Nanobody design against an HTH arsR-type domain-containing protein

Target, an HTH arsR-type domain-containing protein (possibly one domain of it): MDYIEIFKALSNKGRFQILQWLKDPEAHFPYQEHADLREIGVCVGQIQRKSGLTQSTVSEYLAIMQKANLVHSVKIGQWIYYKRNEEILQLISNFFKDEL

Starting nanobody (VHH): EVQLVESGGGLVKPGGSLRLSCAASGFTFSSFQLAWFRQAPGKEREFVSAIDASGYTFYVDSVKGRFTISRDNAKNSLYLQMNSLRAEDTAVYYCAAGDDKKLWSEDDFYWGQGTLVTVSS

Predicted starting complex, target first:
């Protein structure tokens, strides 16, 4: 795990905010009939609507976070869903506790 | 040429088990998201399970705890272990593959031809 690359991925207001929303998606996004917000993830279109960013910007942000292993994604039909990588974030939390 | 070939379907009694396989060729298997979908008679095709390039898995609620998706990147193969099968699991099961690194796919999963699973007494 490369903590510096993770911190670089989080050093952007929009990406940081998206990750915060994904921590409690039921608090930030409306009900998704076709995919559970916690088990599957939040549809890219919903993230775009809430952020107010362009589709290309949201796509770039999510790609950066996925490359840093901060999120998982799944494509179902025409839709892509994102959820937090809880395992990695727990490791980051432990890193701060134990090493910084 | 991209190919996905499913196997392992058949007739099984309720409570039984089957293991589906999907042999893949024509793309960089290890970098793709892989998924199983199914289509019951008279219904639309539905998502069952997916496994991404990092090995993270997704399941619909109706199969969680009963089905296990896995991948073997050395053999370019995707599997679905189906336990505690029910009549409602009767469907044609399709293997699907898509580029895991794109936020949107302009197009498409590549699809196999399907393998029939029938759960009946």
């Amino acid at each position: 795990m490369d903590y510096i690359e993770i911190f670089k991925a989080l050093s952007n207001k929009g990406r940081f905010q998206i990750l915060q929303w994904l921590k409690d998606p039921e608090a930030h996004f409306p009900y998704q009939e076709h995919a559970d917000l916690r088990e599957i993830g939040v549809c890219v279109g919903q993230i775009q609507r809430k952020s107010g960013l362009t589709q290309s910007t949201v796509s770039e942000y999510l790609a950066i976070m996925q490359k840093a292993n901060l999120v998982h994604s799944v494509k179902i039909g025409q839709w892509i869903y994102y959820k937090r990588n809880e395992e990695i974030l727990q490791l980051i939390s432990n890193f701060f506790k134990d090493e910084l | 040429e991209v190919q996905l070939v499913e196997s392992g379907g058949g007739l099984v009694k309720p409570g039984g088990s089957l293991r589906l396989s999907c042999a893949a060729s024509g793309f960089t298997f290890s970098s793709f998201q892989l998924a199983w979908f199914r289509q019951a008679p008279g219904k639309e095709r539905e998502f069952v399970s997916a496994i991404d390039a990092s090995g993270y898995t997704f399941y619909v609620d109706s199969v969680k705890g009963r089905f296990t998706i896995s991948r073997d990147n050395a053999k370019n193969s995707l599997y679905l272990q189906m336990n505690s099968l029910r009549a409602e699991d009767t469907a044609v099961y399709y293997c699907a593959a898509g580029d895991d690194k794109k936020l949107w796919s302009e197009d498409d999963f590549y699809w196999g031809q399907g393998t029939l699973v029938t759960v009946s007494s």

The site centred on the target's strand residues His72 to Ile76, Ile80 and Lys83, with Glu39 and Ile40 in a nearby loop. At the start, binder Gln33 in CDR1 hydrogen-bonded to the strand backbone, binder Tyr56 and Phe58 in CDR2 lay against the strands, and CDR3 reached target Lys75. In the binder's framework, Phe37 and Phe47 met target Ile76, and Lys64 formed a salt bridge with target Glu39.

Numbering runs sequentially along each chain, without an antibody scheme, and every change was made in the binder. All structures and outcomes here were computed, and none was measured.

1. The starting nanobody, as the first working design, received glycine in place of Ser54 in CDR2 and aspartate in place of Trp104 in CDR3. The old residues only grazed target His72 and Ile80, respectively. Under this variant, the predicted interaction was about the same, and neither change was kept. Neither new residue held a contact, but there had apparently been little to lose.

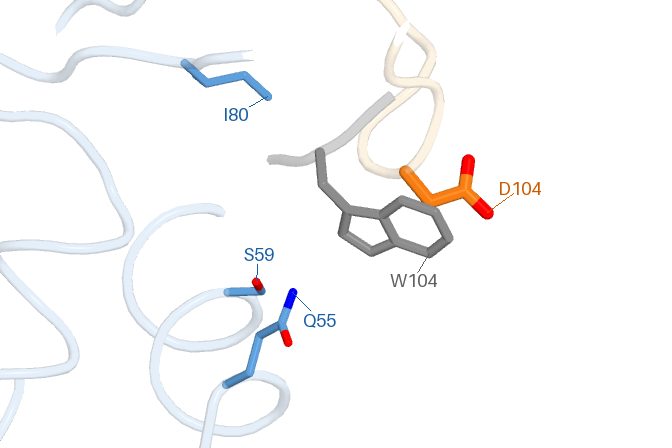
Aspartate in place of Trp104 near target Gln55, Ser59 and Ile80, with the old side chain gray, the new one orange and target residues blue. Here and below, any dashes link polar atoms that lie close in one sampled model; the text follows the consensus of the predictions, so the two can differ.

2. This trial put asparagine in place of Asp52, a CDR2 residue that lightly touched target His72 and Ser73. The variant was predicted to be less able to bind and was dropped. It could not be placed reliably on the target. Since the two side chains are similar in size, the carboxylate itself may have mattered.

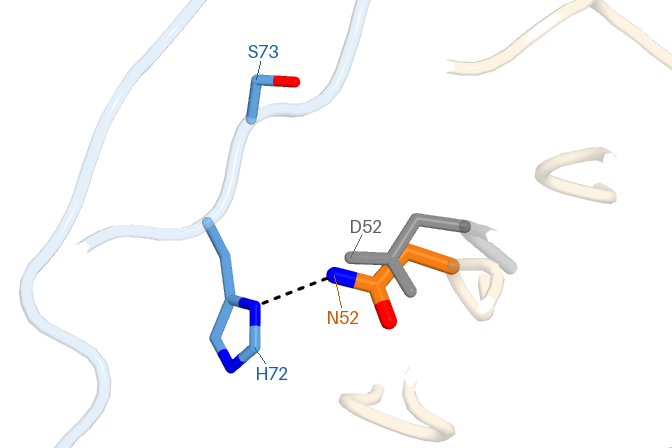
Asparagine in place of Asp52, with target His72 and Ser73.

3. Phenylalanine in place of Asp52 came with tyrosine in place of Phe58. The aspartate had brushed target His72 and Ser73, while Phe58 packed against target Ile40, His72, Ser73, Val74 and Lys83. When the pair was modeled, the complex was destabilized, and both were discarded. No dependable pose emerged. Crowding was a plausible cause, though neither change could be blamed alone.

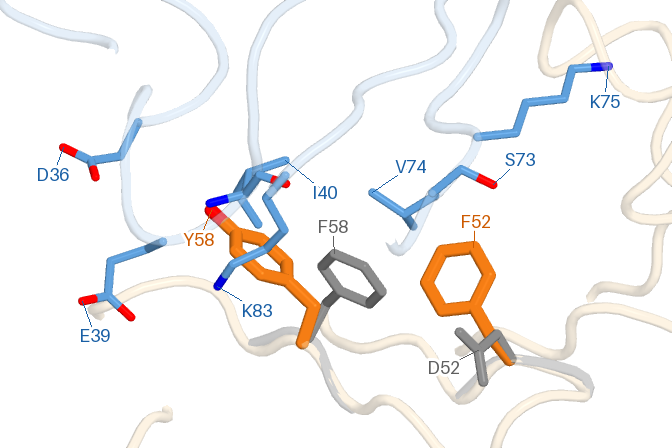
Tyrosine in place of Phe58 and phenylalanine in place of Asp52, overlaid near target Ile40, Ser73, Val74 and Lys83.

4. Glutamine in place of Phe58 was paired with serine in place of Asp108 in CDR3. The ring had covered the patch around target Val74, whereas Asp108 scarcely reached target Lys75. Predicted affinity seemed lower, so the working design stood. The binding position was uncertain. Loss of the ring was the likelier cause, but the changes were not separated.

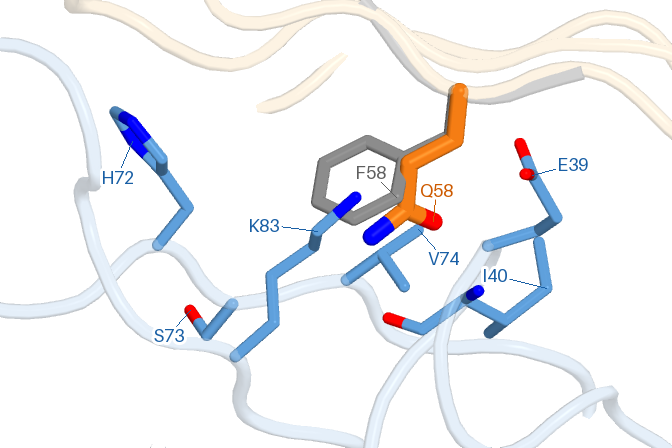
Glutamine in place of Phe58, overlaid near target Ile40, His72, Val74 and Lys83.

5. Next came glycine in place of Tyr56, which lay against target His72 and Lys83 and hydrogen-bonded to the latter. Under this variant, the predicted interaction was strongly favored, and it became the working design. Glycine hardly touched target His72, but binder Asp52 now packed against that histidine and hydrogen-bonded both to it and to the backbone of target Ser73. Removing the bulky ring probably let CDR2 settle closer, which suggests that a residue with contacts of its own can still obstruct better ones.

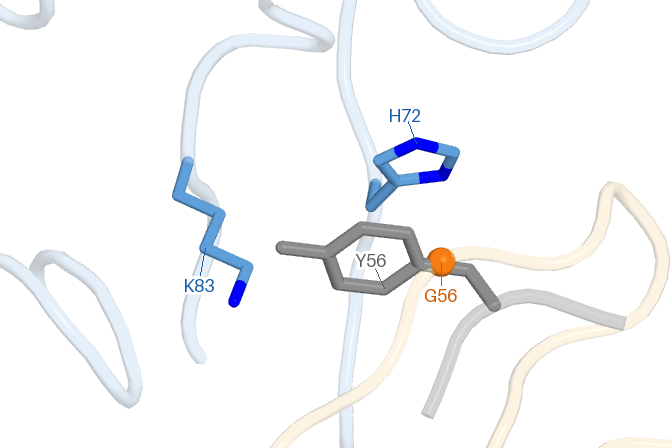
Glycine in place of Tyr56, with target His72 and Lys83.

6. Aspartate in place of Trp104 was tried alone. In the Gly56 working design, this tryptophan nestled against target Val44, Ser59, Leu62, Ile80 and Tyr82, with a hydrogen bond to that tyrosine. The variant was expected to bind less well and was not kept. Aspartate merely grazed target Ser59. Binder Leu103 gained packing against target Ile80, while binder Tyr59 lost its packing against target Glu39. A small charged group presumably could not cover this largely nonpolar patch.

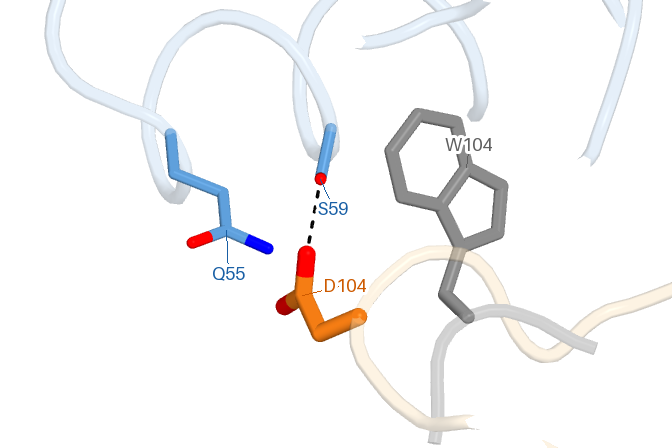
Aspartate in place of Trp104, with target Gln55 and Ser59.

7. This trial put leucine in place of Gln33, which hydrogen-bonded to the backbone of target Ser73 and Lys75 and rested on target Val74. The modeled complex was greatly destabilized, and glutamine stayed. No trustworthy pose was found. Leucine's side chain cannot form hydrogen bonds, so it probably left the strand's backbone groups without a partner.

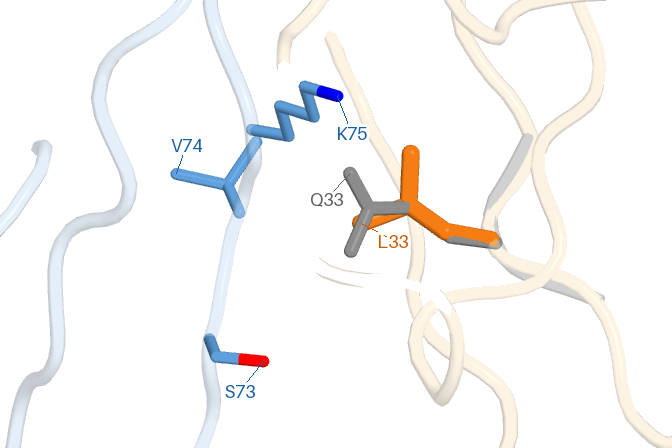
Leucine in place of Gln33, overlaid near target Ser73, Val74 and Lys75.

8. Aspartate went in place of Phe58, whose ring spanned target Ile40, Val74 and Lys83. Computed affinity appeared far lower, and the change was rejected. The binder had no clear placement. Any attraction to the lysine seemingly could not repay the cost of setting a charge against nonpolar side chains.

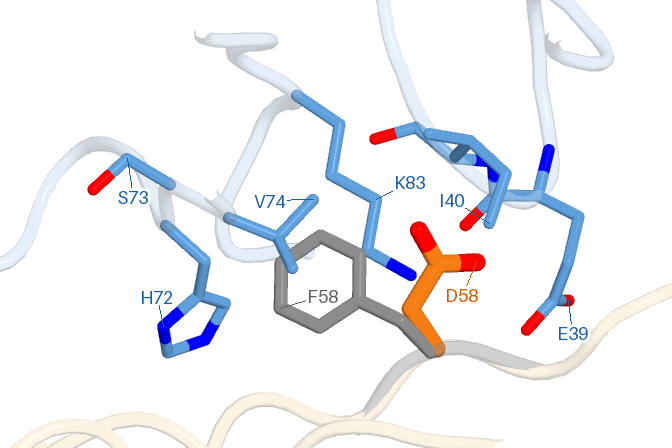
Aspartate in place of Phe58, overlaid near target Glu39, Ile40, Val74 and Lys83.

9. Valine was tried in place of Trp104, which covered the patch around target Leu62, Ile80 and Tyr82. Under this variant, the predicted interaction was strongly disfavored, so tryptophan remained. Valine made no lasting contact, and binder Asp107 lost its backbone hydrogen bond to target Lys75. Nonpolar character was apparently not enough without the indole's reach.

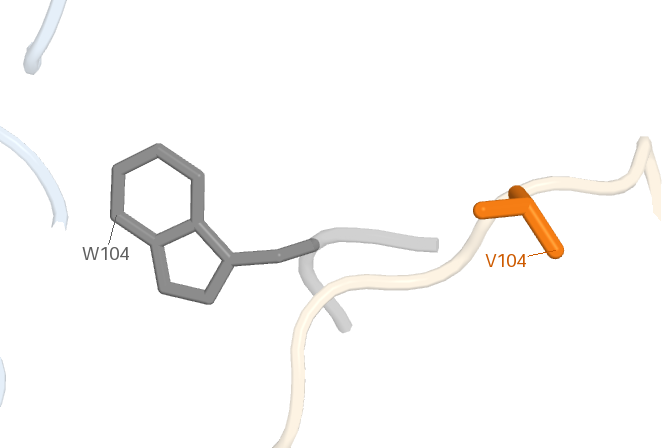
Valine in place of Trp104, with no target residue near enough to draw.

10. The next change was proline in place of Phe58, which lay along target His72 to Val74. The binder was predicted to be far less able to bind, and proline was discarded. No reliable arrangement emerged. Besides removing the aromatic surface, proline may have distorted the CDR2 backbone.

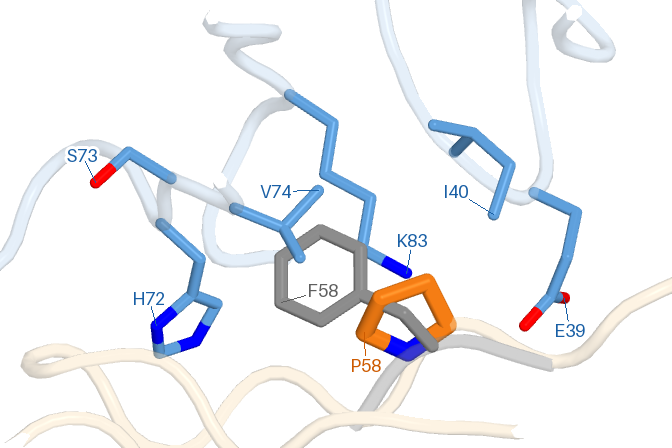
Proline in place of Phe58, overlaid near target Ile40, His72, Ser73 and Val74.

11. Glycine went in place of Trp104, the residue bonded to target Tyr82 and packed among its neighbors. When this was modeled, the complex was greatly destabilized, and the working design stood. Glycine only skimmed target Ile80. Binder Asp100 gained a hydrogen bond to target Gln66, but binder Asp107 lost its bond to target Lys75. That loss, shared with valine, may partly explain why both fared worse than aspartate.

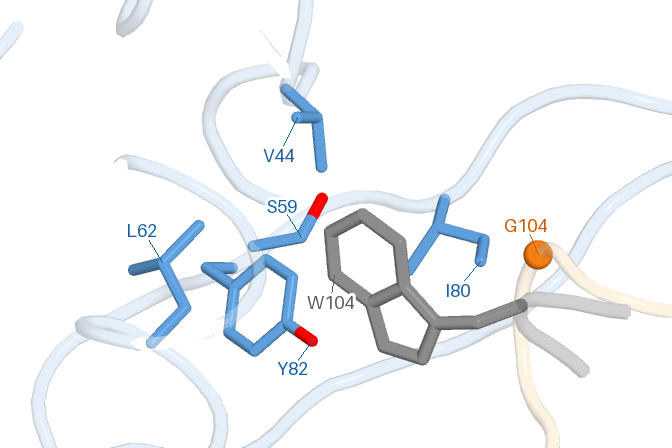
Glycine in place of Trp104, with target Val44, Ser59, Leu62, Ile80 and Tyr82.

12. Lysine in place of Gly98 was combined with aspartate in place of Trp104, both in CDR3. The glycine had no stable contact, while the tryptophan covered the patch around target Ile80. Predicted affinity seemed higher, and both changes joined Gly56 in the working design. Lys98 packed against target Lys75 despite their like charges, and Asp104 just reached target Ile80. Binder Leu103 gained a backbone hydrogen bond to target Lys75 as binder Asp107 lost its own. Leu103 also packed against target Ile80, and binder Asp100 bonded to target Gln66. Because Asp104 alone had been unfavorable in trial 6, Lys98 evidently made the difference, perhaps by rearranging CDR3, though it was not tested beside tryptophan.

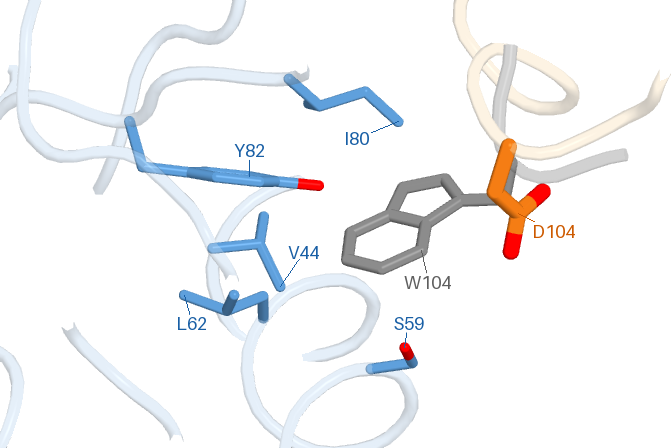
Aspartate in place of Trp104, with target Val44, Ser59, Leu62, Ile80 and Tyr82.

13. This trial put threonine in place of Tyr59, a CDR2 residue that leaned on target Glu39 and made a backbone hydrogen bond to it. Under this variant, the computed interaction was strongly disfavored, and tyrosine stayed. The pose was uncertain. Threonine offers the same backbone, so the ring probably supplied packing or held that backbone in position.

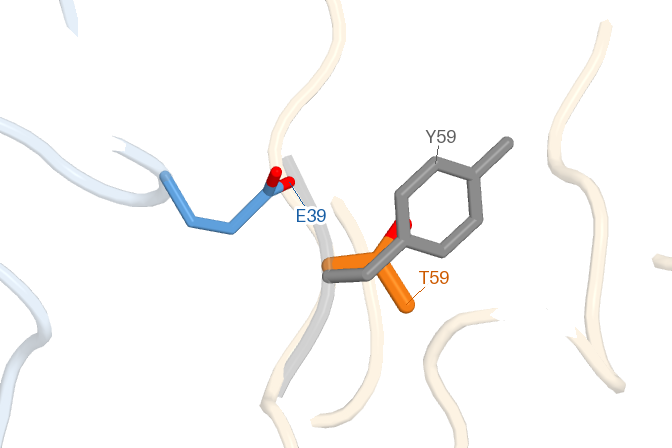
Threonine in place of Tyr59, overlaid near target Glu39.

14. Tyrosine went in place of Ala50, a CDR2 residue in faint contact with target Val74. The variant was expected to be much less able to bind and was dropped. It found no convincing placement. The space over the valine was probably too tight for an aromatic ring.

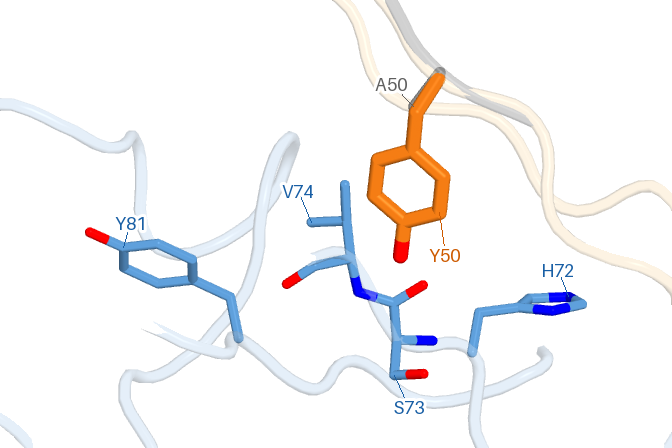
Tyrosine in place of Ala50, overlaid near target His72, Ser73, Val74 and Tyr81.

15. Lysine was tried in place of Tyr59, beside the negative charge of target Glu39. The modeled complex was greatly destabilized, and the change was not kept. The binder shifted, and the new lysine held no contact. Binder Lys64 lost its salt bridge and packing with target Glu39, and binder Leu103 stopped packing against target Lys75. As with threonine, losing the ring may have unsettled this edge of the interface.

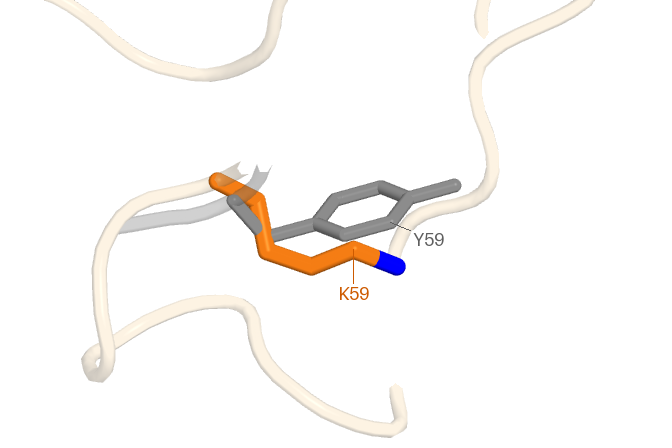
Lysine in place of Tyr59, with no target residue near enough to draw.

16. Next came glutamate in place of Asp52, which hydrogen-bonded to target His72 and the backbone of target Ser73. Predicted affinity appeared far lower, so aspartate remained. No dependable pose resulted. Taken with the asparagine of trial 2, this suggested that the position needed both the charge and the short reach of aspartate.

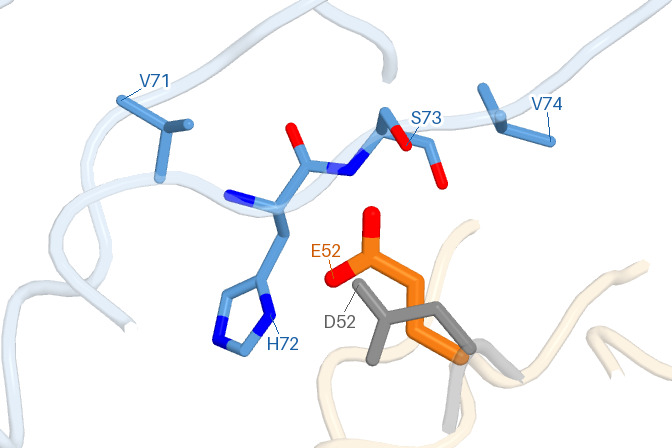
Glutamate in place of Asp52, overlaid near target Val71, His72, Ser73 and Val74.

17. Tyrosine in place of Phe58 came with tryptophan in place of Phe109 in CDR3. The former ring sat on the patch around target Val74, the latter against target Lys75. Under this variant, the predicted interaction was strongly disfavored, and both were dropped. The binder could not be positioned reliably. Either enlarged side chain might have crowded the interface.

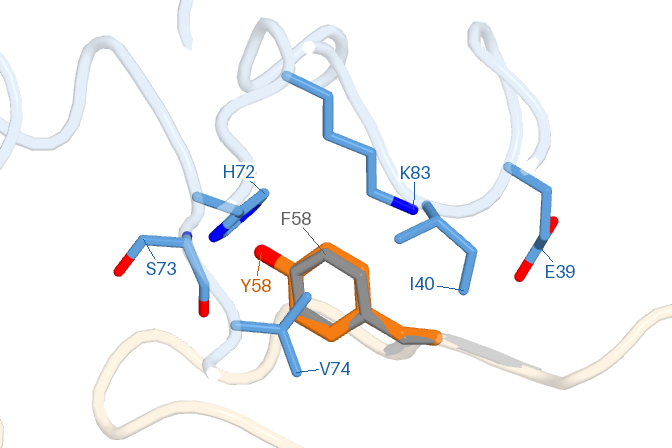
Tyrosine in place of Phe58, overlaid near target Ile40, His72, Val74 and Lys83.

18. Phenylalanine went in place of Gln33, the partner of the target backbone at Ser73 and Lys75. The binder was predicted to be far less able to bind, and the change was discarded. Its placement was unclear. As with leucine, a nonpolar side chain presumably could not stand in for the amide's hydrogen bonds.

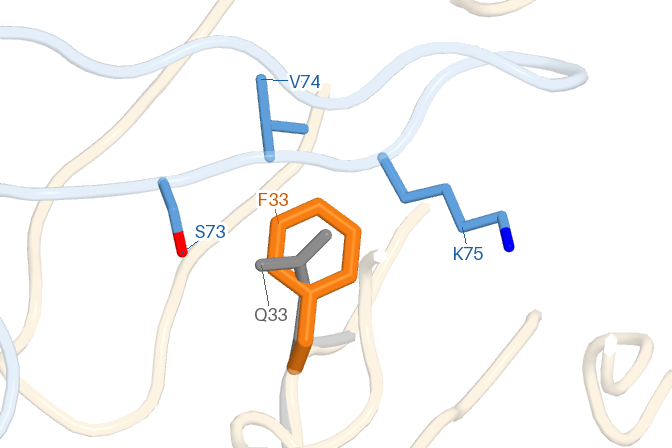
Phenylalanine in place of Gln33, overlaid near target Ser73, Val74 and Lys75.

19. Methionine was tried in place of Phe58, which contacted target Ile40, His72 to Val74, and Lys83. When it was modeled, the complex was greatly destabilized, and phenylalanine stayed. No reliable pose was obtained. Methionine is nonpolar but flexible, so the flat, rigid shape of the ring probably mattered too.

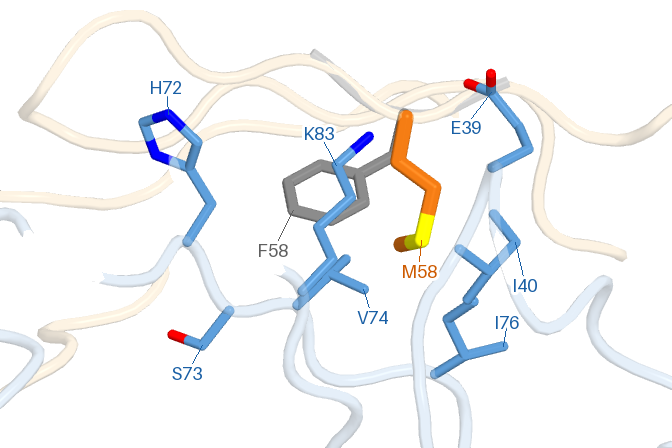
Methionine in place of Phe58, overlaid near target Ile40, His72, Val74 and Lys83.

The best design overall came from trial 12, with glycine in place of Tyr56, lysine in place of Gly98 and aspartate in place of Trp104. Its interface was modeled with confidence, and its predicted binding was far better than that of the starting nanobody.

Final design: EVQLVESGGGLVKPGGSLRLSCAASGFTFSSFQLAWFRQAPGKEREFVSAIDASGGTFYVDSVKGRFTISRDNAKNSLYLQMNSLRAEDTAVYYCAAKDDKKLDSEDDFYWGQGTLVTVSS

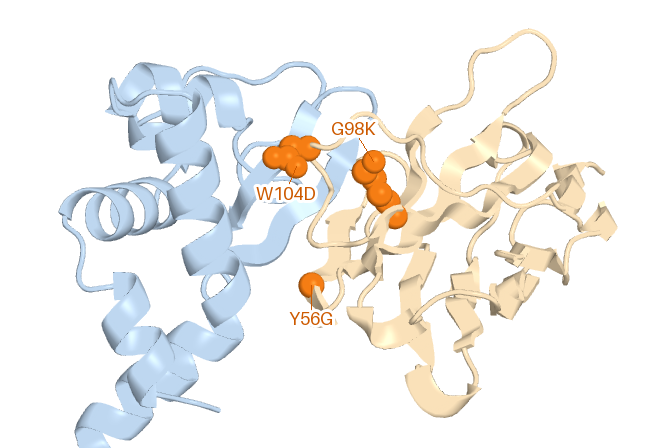
The whole final complex, with the target pale blue, the binder pale orange and the side chains that differ from the start as orange spheres.

The predictions favored a binder that met the target strand from His72 to Lys75 with closely fitted polar groups: a glutamine amide at binder position 33 and a short carboxylate at 52. Glycine at 56 apparently gave that carboxylate room to engage. Beside them, the predictions favored phenylalanine at binder position 58, over target Ile40 and Val74, and tyrosine at 59, which joined binder Lys64 in holding target Glu39.

In CDR3, the preference depended on context. Binder Trp104 was hard to replace alone once it lay on the target's nonpolar patch, yet aspartate there was favored together with Lys98. The loop then gripped target Lys75 through binder Lys98, Leu103, Ser105 and Phe109. The predictions argued against nonpolar residues at binder position 33, bulk at 50 or 56, a longer or neutral side chain at 52, and giving up the ring at 58 or 59, even for a charge that looked complementary to the target.